# Design review: an antibody Fv against Lectin-C

The target is Lectin-C from Phytolacca americana.

Target sequence: APVCGVRASGRVCPDGYCCSQWGYCGTTEEYCGKGCQSQCDYNRCGKEFGGKECHDELCCSQYGWCGNSDGHCGEGCQSQCSYWRCGKDFGGRLCTEDMCCSQYGWCGLTDDHCEDGCQSQCDLPT

Starting Fv, numbered sequentially along each chain: VH: QVQLVESGGGVVQPGRSLRLSCAASGFTFSDHAMHWVRQAPGKGLEWVAVISEKGKRKYSVDSVKGRFTISRDNSKNTLFLQMNSLRAEDTAVYYCAKVGKGPTADYVMDVWGQGTTVTVSS VL: QSVLTQPPSVSAAPGQKVTISCSGSSSFGNRLRASWYQQLPGTAPKLLIYDNSNRPSGIPDRFSGSKSGTSTTLGITGLQTGDEADYYCGTFDSSARRFVFGGGTKLTVL

Computed backbone of the complex, before any changes:
């Protein structure tokens, strides 16, 4: 049975999730796109969305989208633009997704990130 | 120019072993992680394993864990895949692939070899 | 297991444009950083696009990539008969420490 929207007495999804046209909660295009009933801006951010910051520390692109690609975190990024940065030069920031912080303050999973000089989260599960 | 050449494929019976090699040239081999990817006849691409630049970190698809071991010899610019306990479903063309450089190209396969064929048949 | 979903086939006439979608399961969310690979018949795959929209040197600009929300799309304009191939999206799942390919899309140029 539907858990949100008109068929669920107007209930909204937890955690800001989008309510699909079918009354189900999610975060992908099928929930947040055409027919979305509520909280349809889950993946949106920035000045056109009231200065909203993205979930999960994601970058806000110049076009108001949440993500972690170059197009989100690079030129024109509106907020949380240090997503791939970490360590002492970045306020002691820990990388998301248990990534290693390299000696140069970059998040990643390569030997250059996780070995000699690694600042944090250096013991990856095997 | 960057070049990857696989070898070591062949026809083997189930339960046997094969060792694949990938000879690399035209780039600093030790600066790049490397992948093995396979493709069964008429099927899509299936990632098999990746090994980090210095060989200290290795990841593989669950279906080959305990049977396949990825390794590399940076002094010889060569990538290896040791395949033990081979099964019929391991029949495929096996490609090696080089990871590109840069923080946004991590694990992206920018150059591929031509492939070597492994057939596991009783 | 993470899944990348692609349509199994698309077709169009020479000179037209097509798009090929790639949708990740909810576990990827907004973190989908897709790369696209072209496999011509009888050949090894070739990188076309990485990080959703970046085109490596040597790839013509009629190949493009984009991301809208949590989905990524390969666009091909000015279709040529030589574009007839299988196309795969792929991504590295940092949490699972695995690379995943989509199932592939066969493009037919009619």

All structures and binding effects here are computed rather than measured.

## Heavy-chain CDR-H2 and light-chain CDR-L1

The predicted interaction with the target is essentially unaffected by heavy-chain K56R + light-chain N30S + R31K + R97H. Heavy-chain R56 gains a salt bridge to target E115, while light-chain K31 keeps the bridge to target E97 but loses the one to D56. Light-chain S30 preserves the hydrogen bonds to target N43 and C66, and light-chain H97 still rests on target L109. Gains and losses may cancel, and the starting design remains the baseline.

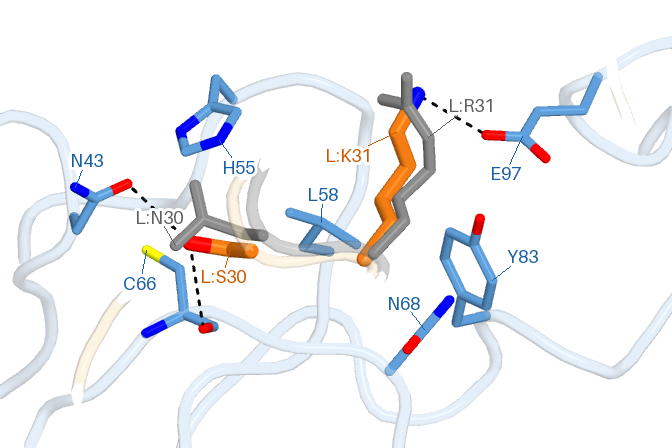
Light-chain N30S + R31K near target N43, C66 and E97, with old side chains gray, new ones orange and target residues blue. Throughout, dashed lines are the polar contacts of just the one model drawn; a bond that most other predictions lack is treated as absent in the text.

I'd call heavy-chain K56N a predicted loser for binding. Asparagine still touches target E115, but contacts elsewhere shift, and heavy-chain Y107 trades its packing on target L109 for T110. Lysine may suit this acidic spot better than asparagine does, though the contacts give no clear cause. The edit is dropped.

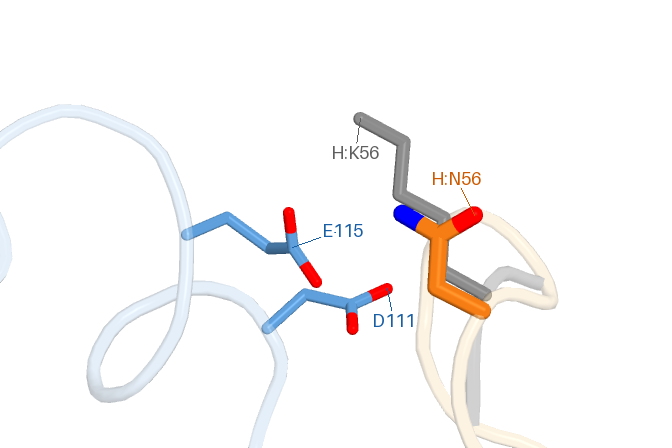
Heavy-chain K56N beside target D111 and E115.

The heavy-chain E53D + T104S + D106F + light-chain N30D variant is predicted to bind worse than the baseline. It sits in a different pose: heavy-chain F106 reaches target L124, but light-chain residue 30 loses its hold on target N43 and C66. Heavy-chain D53 remains near the like-charged target D111, and heavy-chain S104 only grazes the target. No single edit can be blamed, and none is kept.

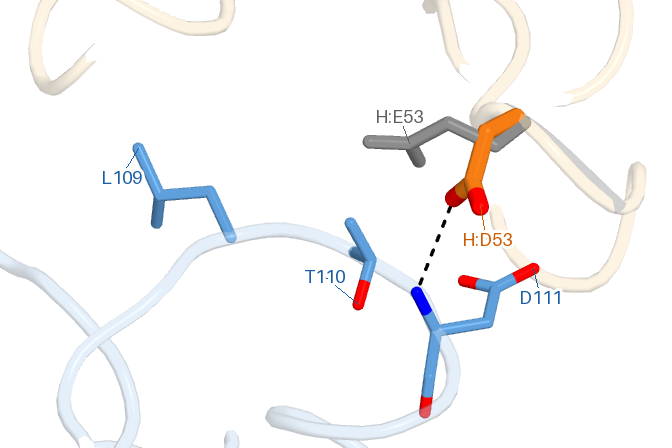
Heavy-chain E53D near target L109, T110 and D111, with the old binder laid onto the new pose.

Heavy-chain K56R + D106F + light-chain N30D is modelled as likely looser than the baseline. Heavy-chain R56 forms a salt bridge with target E115, and light-chain D30 hydrogen-bonds to target H55 in place of N43 and C66. Heavy-chain F106 finds no lasting partner, and heavy-chain Y107 stops packing against target L109. An unpartnered hydrophobic ring could be costly, but that effect is not isolated. The baseline stands.

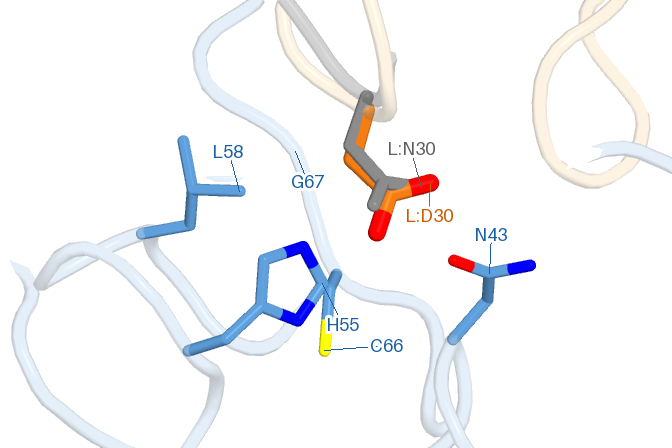
Light-chain N30D among target N43, H55, L58 and C66.

## Heavy-chain CDR-H3

The computed interaction benefits slightly from heavy-chain A105P. Alanine has no persistent contact, whereas proline lies against target W84 and G108. Neighbouring heavy-chain P103 and T104 now meet target W106 and W84 respectively, although heavy-chain Y107 loses its grip on target L109. Proline's ring suits aromatic surfaces and restricts the backbone, so it may settle the loop against the tryptophans. This variant becomes the baseline.

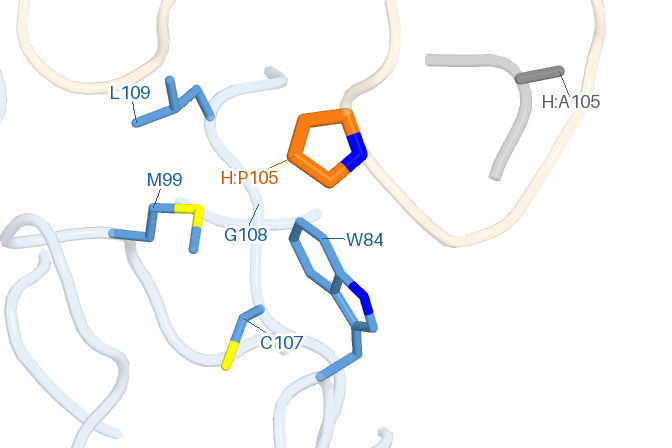
Heavy-chain A105P near target W84, M99 and G108, with the old binder laid onto the new pose.

## The loops facing target D111, W84 and S69

I'd expect heavy-chain E53R + R57G + light-chain R31H to lose heavily on binding. Replacing heavy-chain E53 removes an acid close to target D111 and D112, which looks helpful. However, the variant also gives up heavy-chain R57, which bridges to target D111 and E115, and light-chain R31, which bridges to target E97. Those losses may dominate, but no reliable pose emerges to confirm it. The edits are discarded.

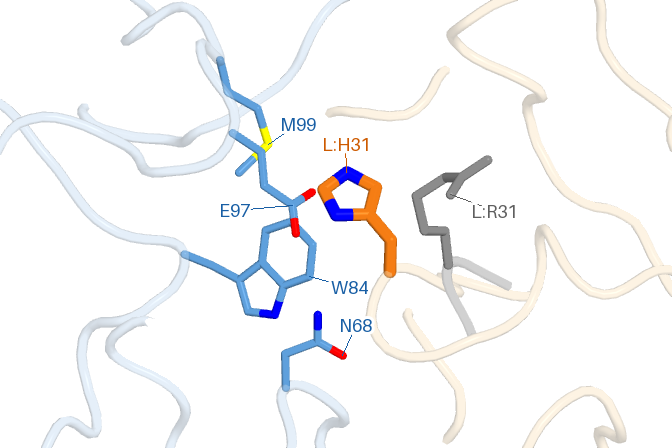
Light-chain R31H with target N68, W84 and E97, the old binder overlaid on the new pose.

The heavy-chain E53S + P105R + M109L variant is predicted to bind far worse. It replaces the glutamate that hydrogen-bonds to the target D111 backbone and puts a long, charged side chain where proline meets target W84. Heavy-chain M109 has no stable target contact to lose. The new placement is too uncertain to interpret, and the baseline is retained.

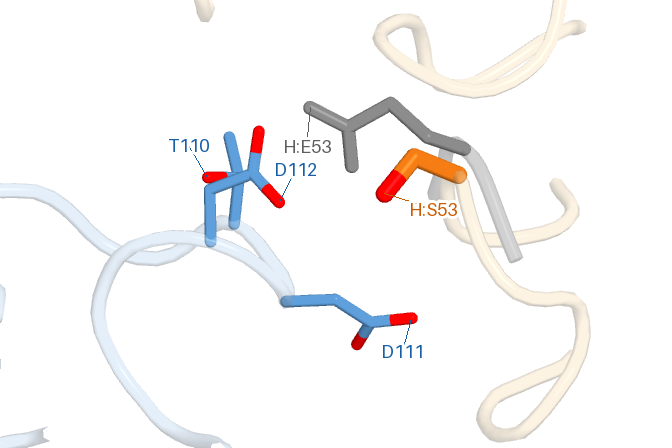
Heavy-chain E53S with target T110, D111 and D112.

Heavy-chain E53D + V99G + P105S + light-chain N30D is computed as likely much looser than the baseline. The proline against target W84 is gone, and a glycine enters the same loop at a position without steady target contact. Extra CDR-H3 flexibility is a plausible cost, though there is no dependable pose to inspect. Nothing carries forward.

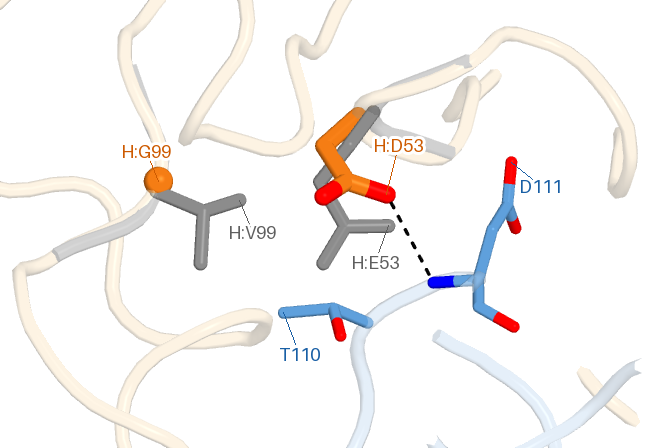
Heavy-chain E53D + V99G with target T110 and D111, the old binder overlaid on the new pose.

With heavy-chain P103W + light-chain S26N + R33T + D51L, the predicted interaction suffers severely. In the baseline, heavy-chain P103 touches target W106, light-chain R33 lies across target N68, S69 and W84, and light-chain D51 hydrogen-bonds to the target D70 backbone. Threonine lacks arginine's reach, and leucine's side chain cannot hydrogen-bond. Either may matter, but the new contacts are unresolved. The variant is set aside.

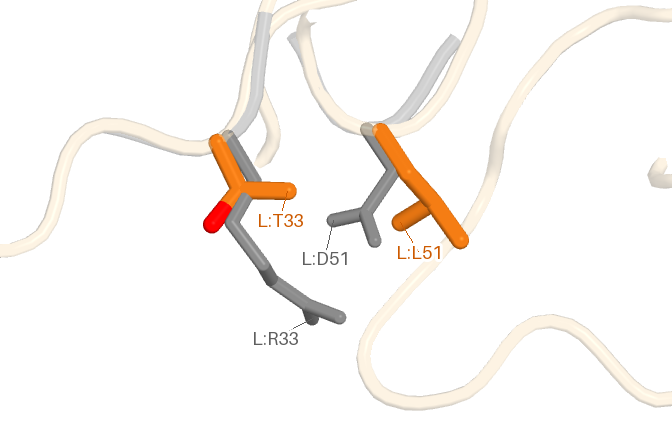
Light-chain D51L + R33T, with the old binder laid onto the new pose.

## The surfaces around target N43 and L109

I'd call heavy-chain T104G + Y107F + light-chain S26Q + N30D a predicted winner. Two glancing contacts firm up: heavy-chain F107 against target L109, a natural hydrophobic pairing, and light-chain Q26 against target T28. Light-chain D30 keeps asparagine's hydrogen bonds to target N43 and H55 and now packs against both, plus C66. Heavy-chain G104 gives up most of threonine's contact with the target tryptophans. Light-chain N30D also appears in losing variants, so credit belongs to the combination. All four edits join the baseline.

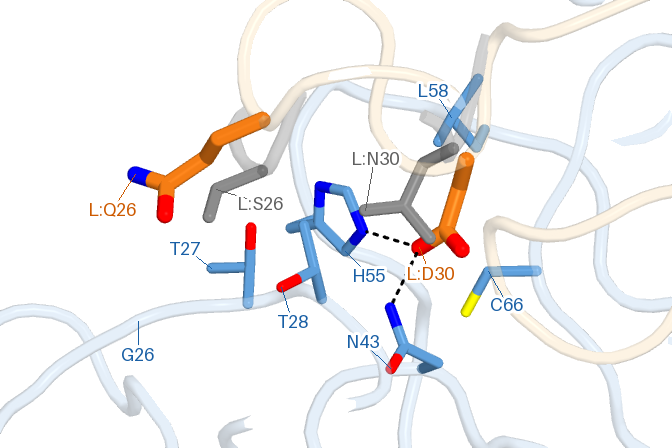
Light-chain N30D + S26Q near target T28, N43, H55 and C66.

## Heavy-chain CDR-H2 and the surrounding loops

The heavy-chain E53Y + R57Q + light-chain D30V + R31T variant is expected to bind far worse. It removes two arginines that together pair with target D111, E115, D56 and E97. Light-chain V30 also lacks a polar side chain for target N43 and H55. Lost polar pairing is a reasonable guess, since no trustworthy pose results. The baseline is unchanged.

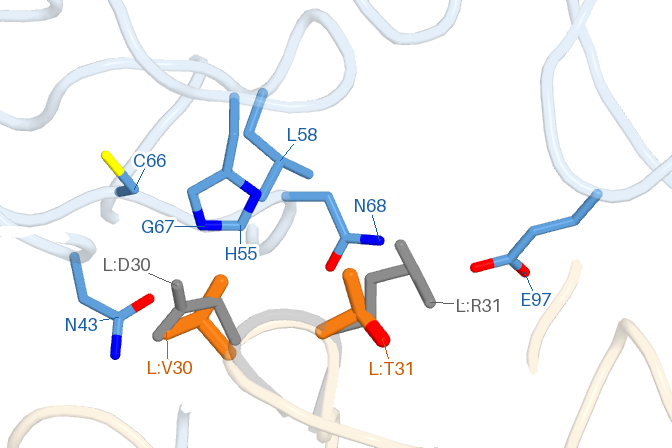
Light-chain D30V + R31T with target N43, H55 and E97.

Heavy-chain K54R + R57F + light-chain F92M is modelled as likely far looser than the baseline. Heavy-chain residue 54 keeps its charge, but heavy-chain F57 cannot reproduce the salt bridges to target D111 and E115. Light-chain M92 replaces a ring that rests on target L109. The complex is too poorly defined to separate these effects, and the edits are dropped.

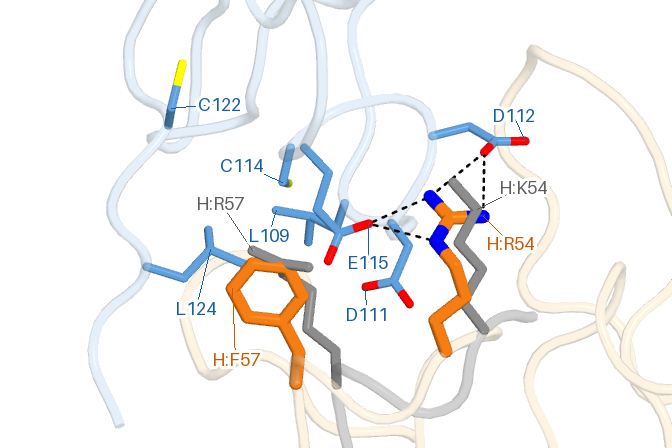
Heavy-chain R57F + K54R with target D111, C114 and E115.

For heavy-chain E53S + K56T + P105I + light-chain D30N, the computed interaction suffers badly. The light-chain edit restores a residue that earlier baselines tolerate. Suspicion therefore leans toward the loss of heavy-chain E53, which bonds to target T110, or of heavy-chain P105, which fits against target W84, M99 and L109. Heavy-chain T56 also cannot form a salt bridge to target E115. Without a credible pose the cause stays open, and no edit is kept.

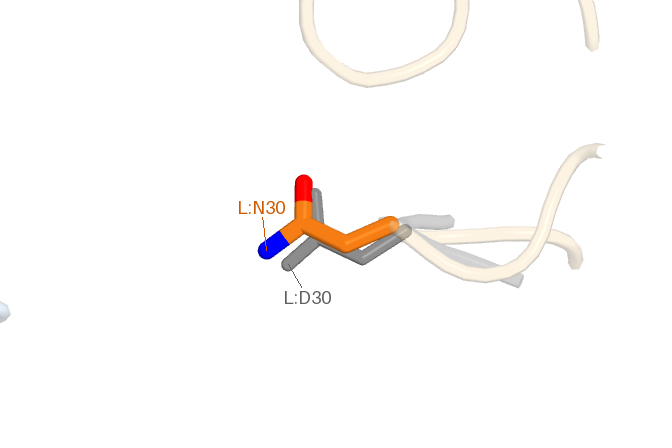
Light-chain D30N, with the old binder laid onto the new pose.

I'd call heavy-chain K56G + V108D + light-chain A96K a winner for predicted binding. Heavy-chain G56 exchanges lysine's salt bridge to target E115 for a backbone hydrogen bond to target D111. Glycine may let this turn adopt a shape less accessible to lysine or asparagine. Heavy-chain Y59 gains a hydrogen bond to the target L109 backbone, while heavy-chain R57 loses its bridge to target D111. Neither heavy-chain D108 nor light-chain K96 steadily touches the target, though indirect effects are possible. All three edits are kept.

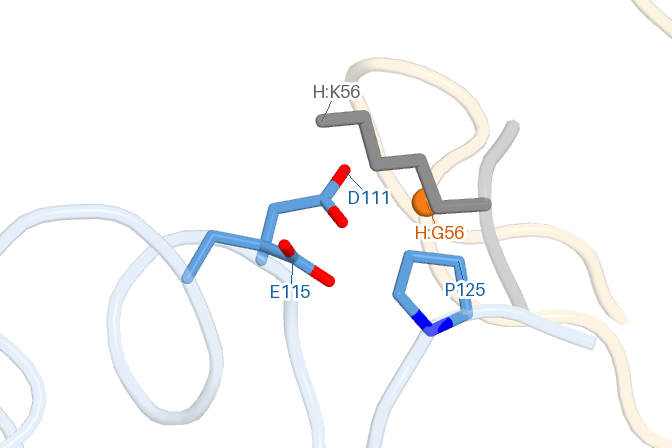
Heavy-chain K56G near target D111, E115 and P125.

## The whole interface

The best design carries heavy-chain K56G + T104G + A105P + Y107F + V108D and light-chain S26Q + N30D + A96K. It is predicted to bind far better than the start, with a confidently modelled interface.

Final Fv: VH: QVQLVESGGGVVQPGRSLRLSCAASGFTFSDHAMHWVRQAPGKGLEWVAVISEKGGRKYSVDSVKGRFTISRDNSKNTLFLQMNSLRAEDTAVYYCAKVGKGPGPDFDMDVWGQGTTVTVSS VL: QSVLTQPPSVSAAPGQKVTISCSGSQSFGDRLRASWYQQLPGTAPKLLIYDNSNRPSGIPDRFSGSKSGTSTTLGITGLQTGDEADYYCGTFDSSKRRFVFGGGTKLTVL

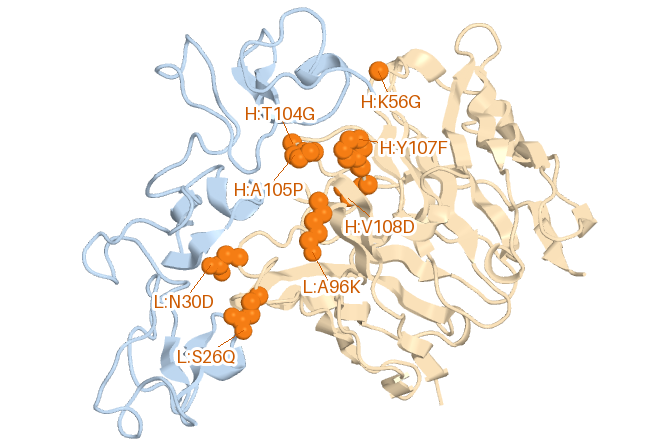
The final complex, with the target pale blue, the binder pale orange and side chains that differ from the start as orange spheres.

On the heavy chain, the predictions favor a CDR-H2 turn that surrounds target D111 with hydrogen bonds, from heavy-chain S52 and the backbones of K54, G55 and G56. Heavy-chain R57 supplies a positive partner for target E115. Target W84, M99 and L109 suit nonpolar rings, supplied by heavy-chain P105 and F107 and light-chain F92. Only the proline's slight benefit is shown in isolation.

On the light chain, they favor a small hydrogen-bonding residue at 30 for target N43 and H55, and a long cation at 31 for target D56 and E97. They also favor keeping light-chain R33 and D51 against target N68 to D70.

The predictions argue against replacing heavy-chain R57 or P105, or removing the charge of light-chain R31. They also discourage changing heavy-chain E53 merely because it sits near target acids, since every variant that replaces it fares worse. Each of these cautions rests on combined edits, so the individual costs remain unknown.